Side-chain substitutions in a minibinder against a HIRAN domain protein

The target, a HIRAN domain-containing protein from Mobiluncus: MGFMKKLGKAIEKAAKEAEKQSKQNAKQNARLEMEANPEAFTIAGASYRQSAFRQFAKESGCDRSGKRIRVKVVLMPEPDNPKDPDAIAVFTPRMQQLGYIPADMTAYIHAKIPPINRKQTWKITATAELYWWKNLYLVNIWS

The starting 65-residue minibinder: QPPPPFKSEEEFLEFLEEFPNYVVYEIGNFVVFAYRGDDPPSADDRRLFDLLFYYYFYYFERRRR

Computed backbone of the complex, before any changes:
Amino acid sequence: MGFMKKLGKAIEKAAKEAEKQSKQNAKQNARLEMEANPEAFTIAGASYRQSAFRQFAKESGCDRSGKRIRVKVVLMPEPDNPKDPDAIAVFTPRMQQLGYIPADMTAYIHAKIPPINRKQTWKITATAELYWWKNLYLVNIWS
Amino acid sequence: QPPPPFKSEEEFLEFLEEFPNYVVYEIGNFVVFAYRGDDPPSADDRRLFDLLFYYYFYYFERRRR
């Protein structure tokens, strides 16, 4: 078995173990109440993706009380999006889409990262707040 | 001999320095994991990129933040 193949298997095993521990830690930390971050902004399109949100909330220990849970999300720029090359999709760590960065915030995010008109593939982690509000789950990304 | 799981974030980042197509850096509250190799990446390069990101995220980034 080649070096890169063995490395890939070892990384995959370690990542699955880390994911399990991360879920356990998130459930323990869900007891900690946190205040809303006034500088956070709400992602767009959450209402269309509530099945992904329900799975994310279950894994993160987020209930429907309105208590905010600190989570990590993955941002992926969409430079090949013909309707909006500045669009940035937002995913759970398991790569289920939660929505998009609001159009009026994409410039802010792009100012934080190198230009993406480039031939690069990007994944960006961000700290966010997951919570239930009225009739749906929402995510607010810390800026 | 088979490579072990990385013992620390420093060890992981030192490993990445041997692969100039992968880069990780922090800007404010964001961590950027980027691939700078062939465009488009080969299937193997894409798979390794995703696996390295998954490992980094769950083993170091998520546990720290």

The site centred on an exposed target strand, Thr121 to Thr127, which paired with the binder's second strand through backbone hydrogen bonds. The binder's second helix lay across target Val74, Pro93, Lys123 and Thr125 and also met the target's N-terminal helix. All structures and binding outcomes here were computed, not measured. Each mutant was built on and compared with the template, the best design up to that point. Substitutions always refer to the binder.

The first mutant combined Phe30 to Thr, Arg46 to Lys, Leu48 to Phe and Phe49 to Met. Strand residue Phe30 had packed against target Ile109, Lys112, Ile124 and Ala126. In the second helix, Leu48 had touched target Met4, Phe49 had met target Thr121 and Lys123, and Arg46 had no steady partner. The set was predicted to impair binding. Phe48 kept its partner and Lys46 and Met49 reached target Trp122, but Thr30 retained only target Ile124 and Ala126. Threonine was probably too small for this greasy patch, although the other substitutions may have contributed.

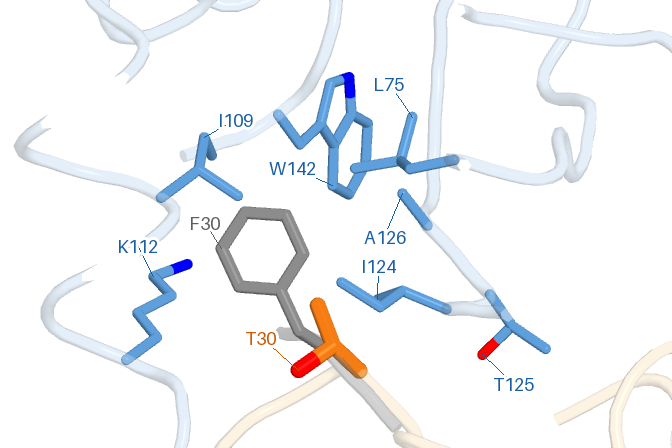
Phe30 to Thr near target Ile109, Lys112, Ile124 and Ala126, with the old side chain gray, the new one orange and target residues blue. These views use one predicted model apiece and draw its polar contacts as dashes; only those that persist from model to model count as bonds in the text.

Two loop positions changed next, Asn29 to Asp and Glu61 to Tyr. Asn29 had hydrogen-bonded to the backbone of target Ser143, while Glu61 had formed a salt bridge with target Lys72 and a hydrogen bond to target Thr125. The modelled interaction got weaker. Asp29 only grazed the target and Tyr61 simply rested against target Lys72, so the lost polar bonds were a likely cause.

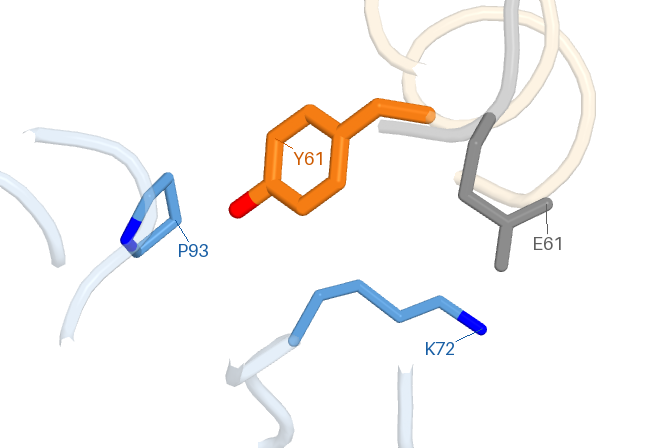
Glu61 to Tyr near target Lys72 and Pro93, with the old binder laid onto the new pose.

Val31 to Thr was then paired with Arg63 to Pro. Val31 had paired through its backbone with target Thr125, and Arg63, in the tail, had no lasting contact. This mutant came out behind in the prediction. Thr31 preserved the pairing and Pro63 met target Arg70 and Lys72, but binder Arg62 lost its hydrogen bond to target Ser22, perhaps because proline redirected the tail.

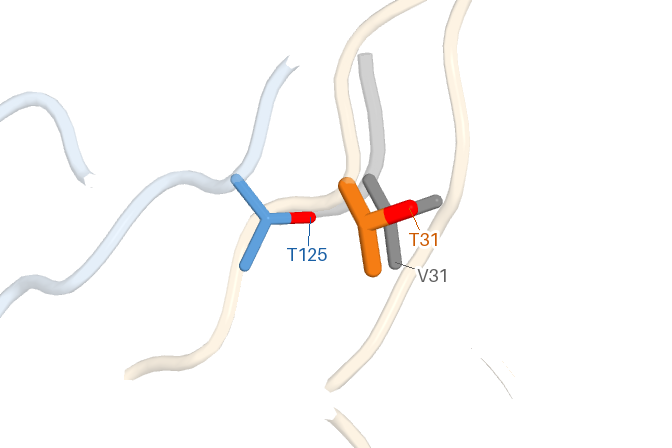
Val31 to Thr beside target Thr125.

Another mutant carried Asp39 to Gln, Asp50 to Phe, Leu51 to Asn and Phe57 to Leu. Loop residue Asp39 had no steady partner. Along the helix, Asp50 had formed a salt bridge with target Lys123, Leu51 had touched target Gly8 and Glu12, and Phe57 had covered target Lys72, Pro93 and Thr125. The changes were predicted to destabilize the complex. Leu57 kept those partners, whereas Phe50 could only pack against the lysine and Asn51 lost target Gly8. Removing the charge pair plausibly contributed.

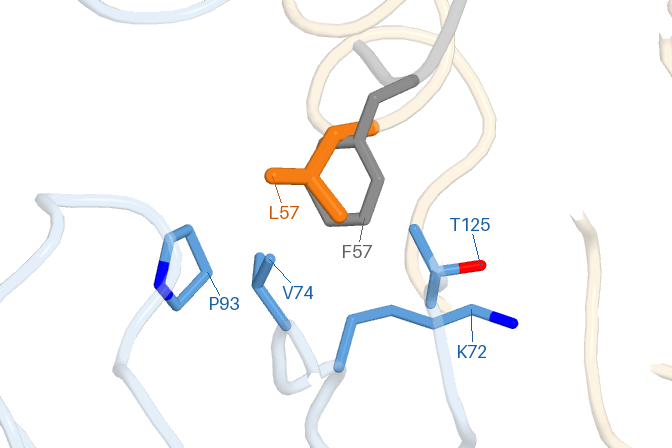
Phe57 to Leu among target Lys72, Val74, Pro93 and Thr125.

Val31 to Thr returned alongside Tyr35 to Trp and Arg64 to Asp. Val31 and Tyr35 had made backbone bonds to target Thr125 and Thr121 respectively, and Arg64 had no stable contact. Predicted binding was essentially unchanged. Thr31 kept its pairing and Asp64 found no partner. Trp35 paired with target Gln120 and packed on target Trp122, which binder Ala34 lost, so gains and losses may have cancelled.

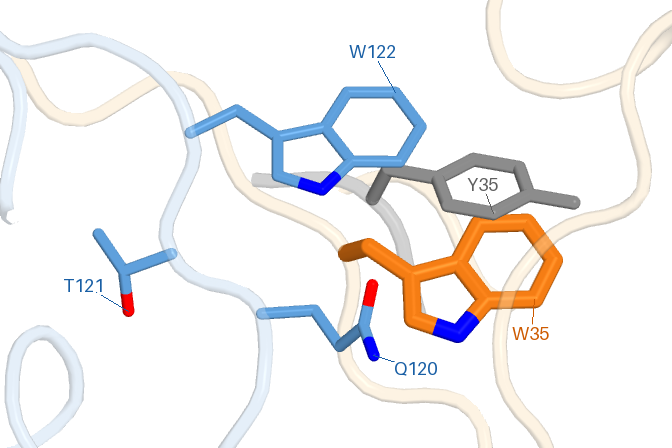
Tyr35 to Trp near target Gln120, Thr121 and Trp122.

The next set was Val31 to Tyr, Arg46 to Trp, Asp50 to Tyr and Phe53 to His. Val31 had paired with the target strand, Arg46 had been free, Asp50 had bridged to target Lys123, and helix residue Phe53 had packed on target Val74, Lys123 and Thr125. The mutant came out far behind in the prediction. It could not be placed reliably on the target, leaving no contacts to interpret. Losing a salt bridge and a hydrophobic ring while adding bulk may have been too disruptive.

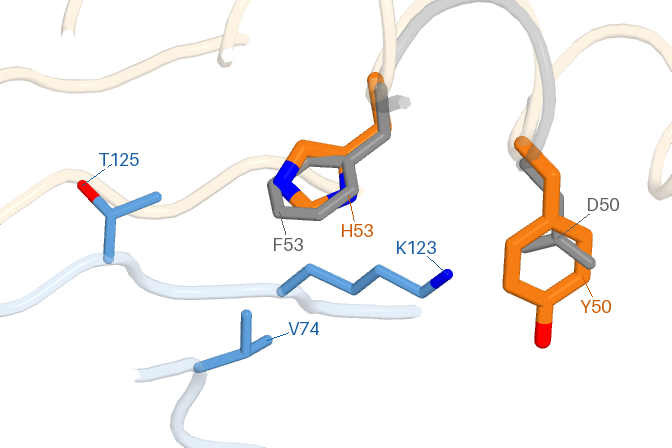
Phe53 to His and Asp50 to Tyr near target Val74, Lys123 and Thr125, with the mutant laid onto the template's pose.

Tyr35 to Trp and Arg64 to Asp were then joined by Arg63 to Pro. Tyr35 had paired with target Thr121, and neither arginine had a steady partner. Together they were predicted to improve binding, and all three entered the template. The binder shifted, Trp35 bonded to and packed against target Gln120, and Pro63 and Asp64 lay loosely by target Arg70. A less positive tail may have suited the basic surface around target Arg70 and Lys72, though each substitution had appeared before without an overall gain.

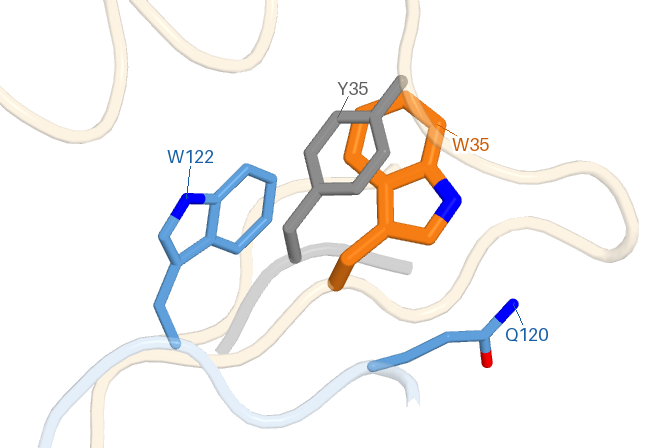
Tyr35 to Trp near target Gln120 and Trp122, with the old binder laid onto the new pose.

Phe6 to Leu and Arg65 to Ala altered both ends of the binder. Phe6 had packed on target Phe3, while Arg65 had only brushed target Thr127. The pair was predicted to impair binding. The pose moved, Ala65 skimmed target Arg70, and binder Leu6, Pro5 and Phe15 made no steady contact with target Phe3. A small aromatic cluster had probably come apart.

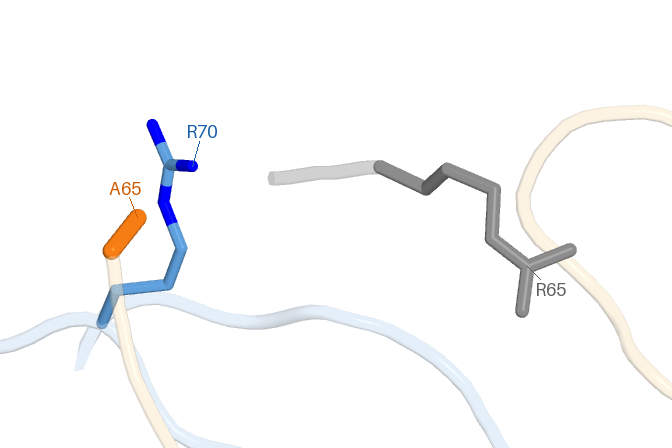
Arg65 to Ala near target Arg70, with the old binder laid onto the new pose.

Arg36 to Glu, Gly37 to Lys, Tyr55 to Leu and Pro63 to Ile followed. In the loops, Arg36 had grazed target Gln120, Gly37 had been free, and Pro63 had lain lightly against target Arg70, Lys72 and Thr127. Helix residue Tyr55 had packed on target Leu7 and Ala10. The modelled interaction weakened. Lys37 and Ile63 gained backbone hydrogen bonds to target Gln120 and Arg70, but the binder shifted and Leu55 moved to target Ile11. Binder Pro5 and Phe15 also left target Phe3, which may have outweighed the new bonds.

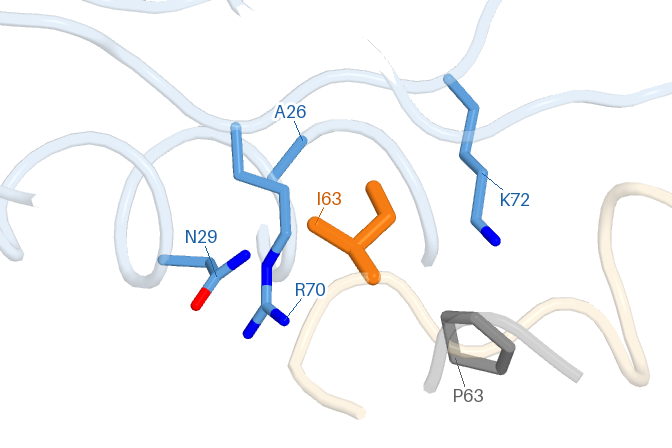
Pro63 to Ile near target Ala26, Asn29, Arg70 and Lys72.

A further mutant combined Ile27 to Asp, Val31 to Thr, Ala34 to Leu and Phe57 to Leu. In the strands, Ile27 had packed on target Lys112, Val31 had paired with target Thr125, and Ala34 had scarcely reached target Gln120 through Trp122. Phe57 had covered target Lys72, Val74, Pro93 and Thr125. This combination came out ahead in the prediction and became the template. Asp27 formed a salt bridge with target Lys112, Leu34 reached target Pro114 and Asn117, Thr31 kept its pairing, and Leu57 sat on target Val74 and Pro93. The added charge pair and fuller packing at position 34 were plausible reasons, but neither was tested alone.

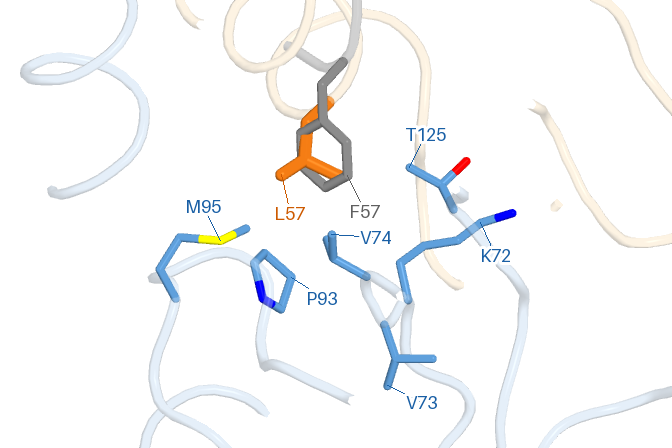
Phe57 to Leu near target Lys72, Val74, Pro93, Met95 and Thr125.

Phe30 to His came with Asp64 to Phe. Phe30 had nestled among target Tyr108, Ile109, Lys112, Ile124, Ala126, Ile141 and Ser143, and Asp64 had made a backbone hydrogen bond to target Arg70. The pair was predicted to destabilize the complex greatly. His30 hydrogen-bonded to target Tyr108 and Thr125 but lost target Ile109 and Ile141, while Phe64 lost the bond to the arginine. As with threonine, a polar side chain seemed ill suited to position 30, though the tail change could also have mattered.

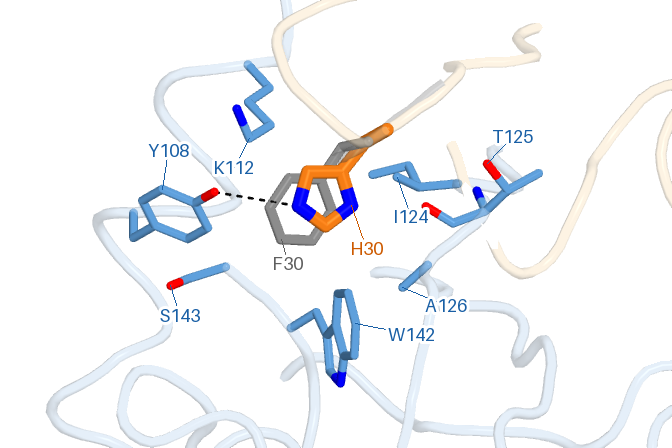
Phe30 to His near target Tyr108, Lys112, Ile124, Thr125 and Ala126.

Asp64 to Phe appeared again, with Phe33 to Met, Leu34 to Ile and Phe53 to Gln. Asp64 had bonded to target Arg70, Phe33 had paired with target Lys123, Leu34 had touched target Pro114 and Asn117, and Phe53 had covered target Val74, Lys123 and Thr125. The modelled interaction got much weaker. In a shifted pose, Met33 stayed paired, Ile34 lost target Asn117 and Phe64 had no steady contact. Gln53 hydrogen-bonded to target Lys123 and Thr125 but left Val74, suggesting that polar bonds were a poor trade for hydrophobic cover.

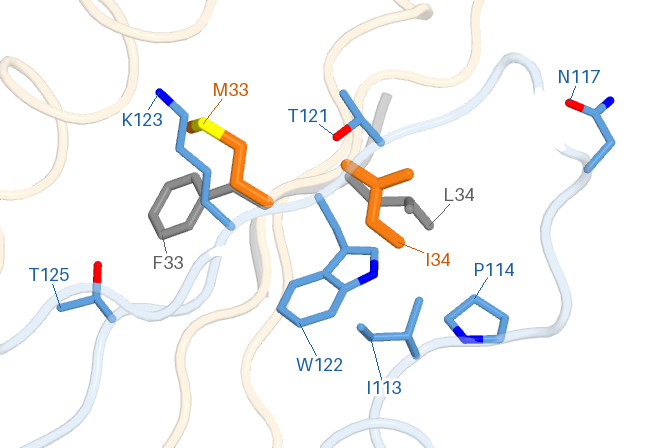
Leu34 to Ile and Phe33 to Met near target Pro114, Asn117, Trp122 and Lys123.

Leu48 to Tyr was paired with Glu61 to Asp. Leu48 had packed on target Met4, and Glu61 had bonded to target Lys72 and Thr125. The two were predicted to stabilize the complex and were carried forward. Both kept their partners, while binder Pro5, Phe6 and Pro63 gained packing on target Leu7, Phe3 and Lys72 respectively. A broader ring and a shorter acid may have seated the binder more snugly, although their own contacts did not explain the gain.

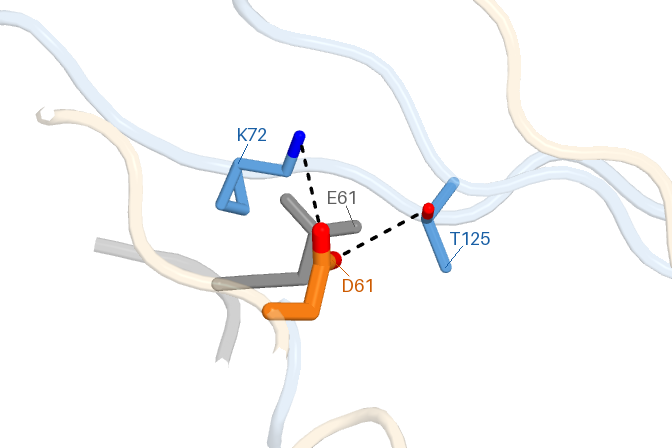
Glu61 to Asp beside target Lys72 and Thr125.

Then came Gln1 to Met, Phe6 to Tyr, Arg46 to Asn and Leu57 to Met. Gln1 and Arg46 had lightly touched target Glu17 and Thr121 respectively, Phe6 had packed on target Phe3, and Leu57 had rested on target Val74 and Pro93. These substitutions were predicted to impair binding severely. Asn46 stayed peripheral and Met57 added target Thr125, but Met1 and Tyr6 had no steady partner. Binder Pro5 and Phe15 also lost packing on the target's N-terminal helix, a possible source of the decline.

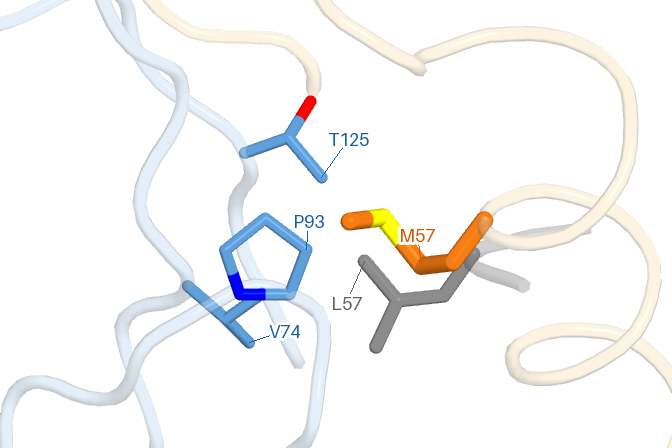
Leu57 to Met near target Val74, Pro93 and Thr125, with the old binder laid onto the new pose.

Glu26 to Arg, Tyr48 to Ala and Phe53 to Ile were made together. Strand residue Glu26 had no lasting contact, Tyr48 had packed on target Met4, and Phe53 had spanned target Val74, Lys123 and Thr125. In the prediction, this mutant fell far behind. Arg26 remained free, Ala48 hardly reached the methionine, and Ile53 kept only target Lys123. Both smaller side chains probably left gaps, so hydrophobicity alone seemed insufficient.

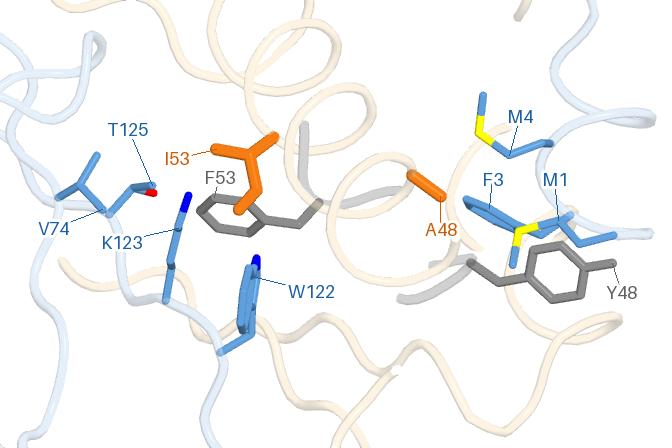
Phe53 to Ile and Tyr48 to Ala near target Met4, Val74, Lys123 and Thr125.

Arg36 to Val accompanied Leu57 to Ile. Arg36 had grazed target Asn117, and Leu57 had packed on target Val74 and Pro93. The modelled interaction got weaker. Val36 remained marginal, Ile57 lost target Val74, and several contacts with the target's N-terminal helix disappeared. Isoleucine branches closer to the backbone than leucine, which may have shortened its reach and suited the helix less well.

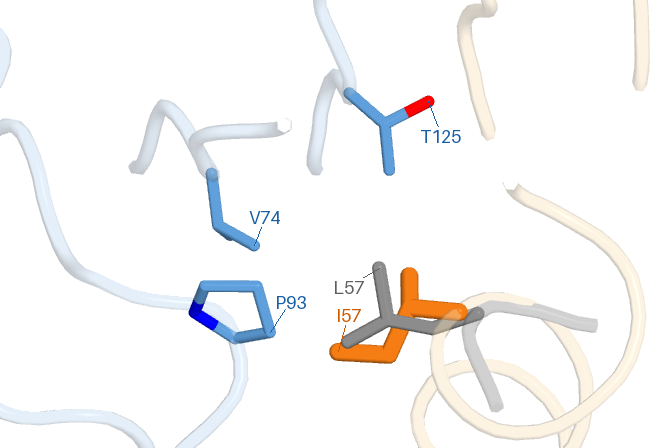
Leu57 to Ile near target Val74, Pro93 and Thr125.

The best design overall was the template completed by Tyr48 and Asp61, which also carried Asp27, Thr31, Leu34, Trp35, Leu57, Pro63 and Asp64. It came out far ahead of the starting binder in the prediction, with a confidently modelled interface.

Its sequence: QPPPPFKSEEEFLEFLEEFPNYVVYEDGNFTVFLWRGDDPPSADDRRYFDLLFYYYLYYFDRPDR

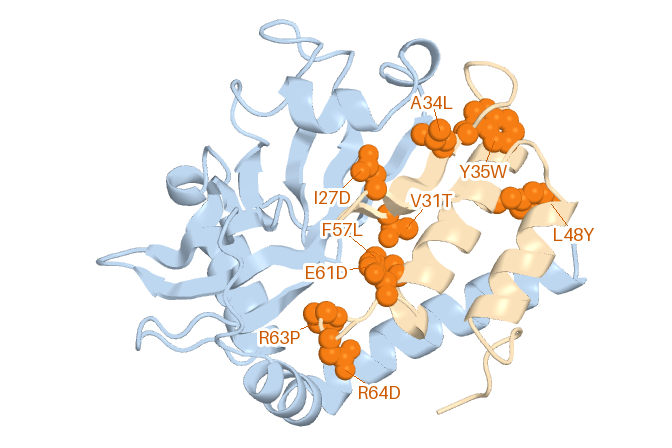
The whole final complex, with the target pale blue, the binder pale orange and side chains that differ from the start as orange spheres.

The predictions favored a binder that paired its backbone at positions 31, 33 and 35 with target Thr125, Lys123 and Thr121 and surrounded that pairing with hydrophobic side chains. They favored Phe30 against target Ile109, Ile124 and Ile141, and Phe53 across target Val74, Lys123 and Thr125. Leucine fitted at 34 by target Pro114 and at 57 by target Val74 and Pro93, while Phe6 and Tyr48 met target Phe3 and Met4. Around this core, the favored design placed acids at 27, 50 and 61 opposite target Lys112, Lys123 and Lys72, with a Pro63 and Asp64 tail near target Arg70.

Because substitutions always came in groups, these preferences remained inferences. The predictions argued against smaller or polar residues at 30 and 53, even when they added hydrogen bonds, against aromatic rings in place of the acids at 50, 61 and 64, and against giving up the packing of Phe6 and Tyr48 on the target's N-terminal helix.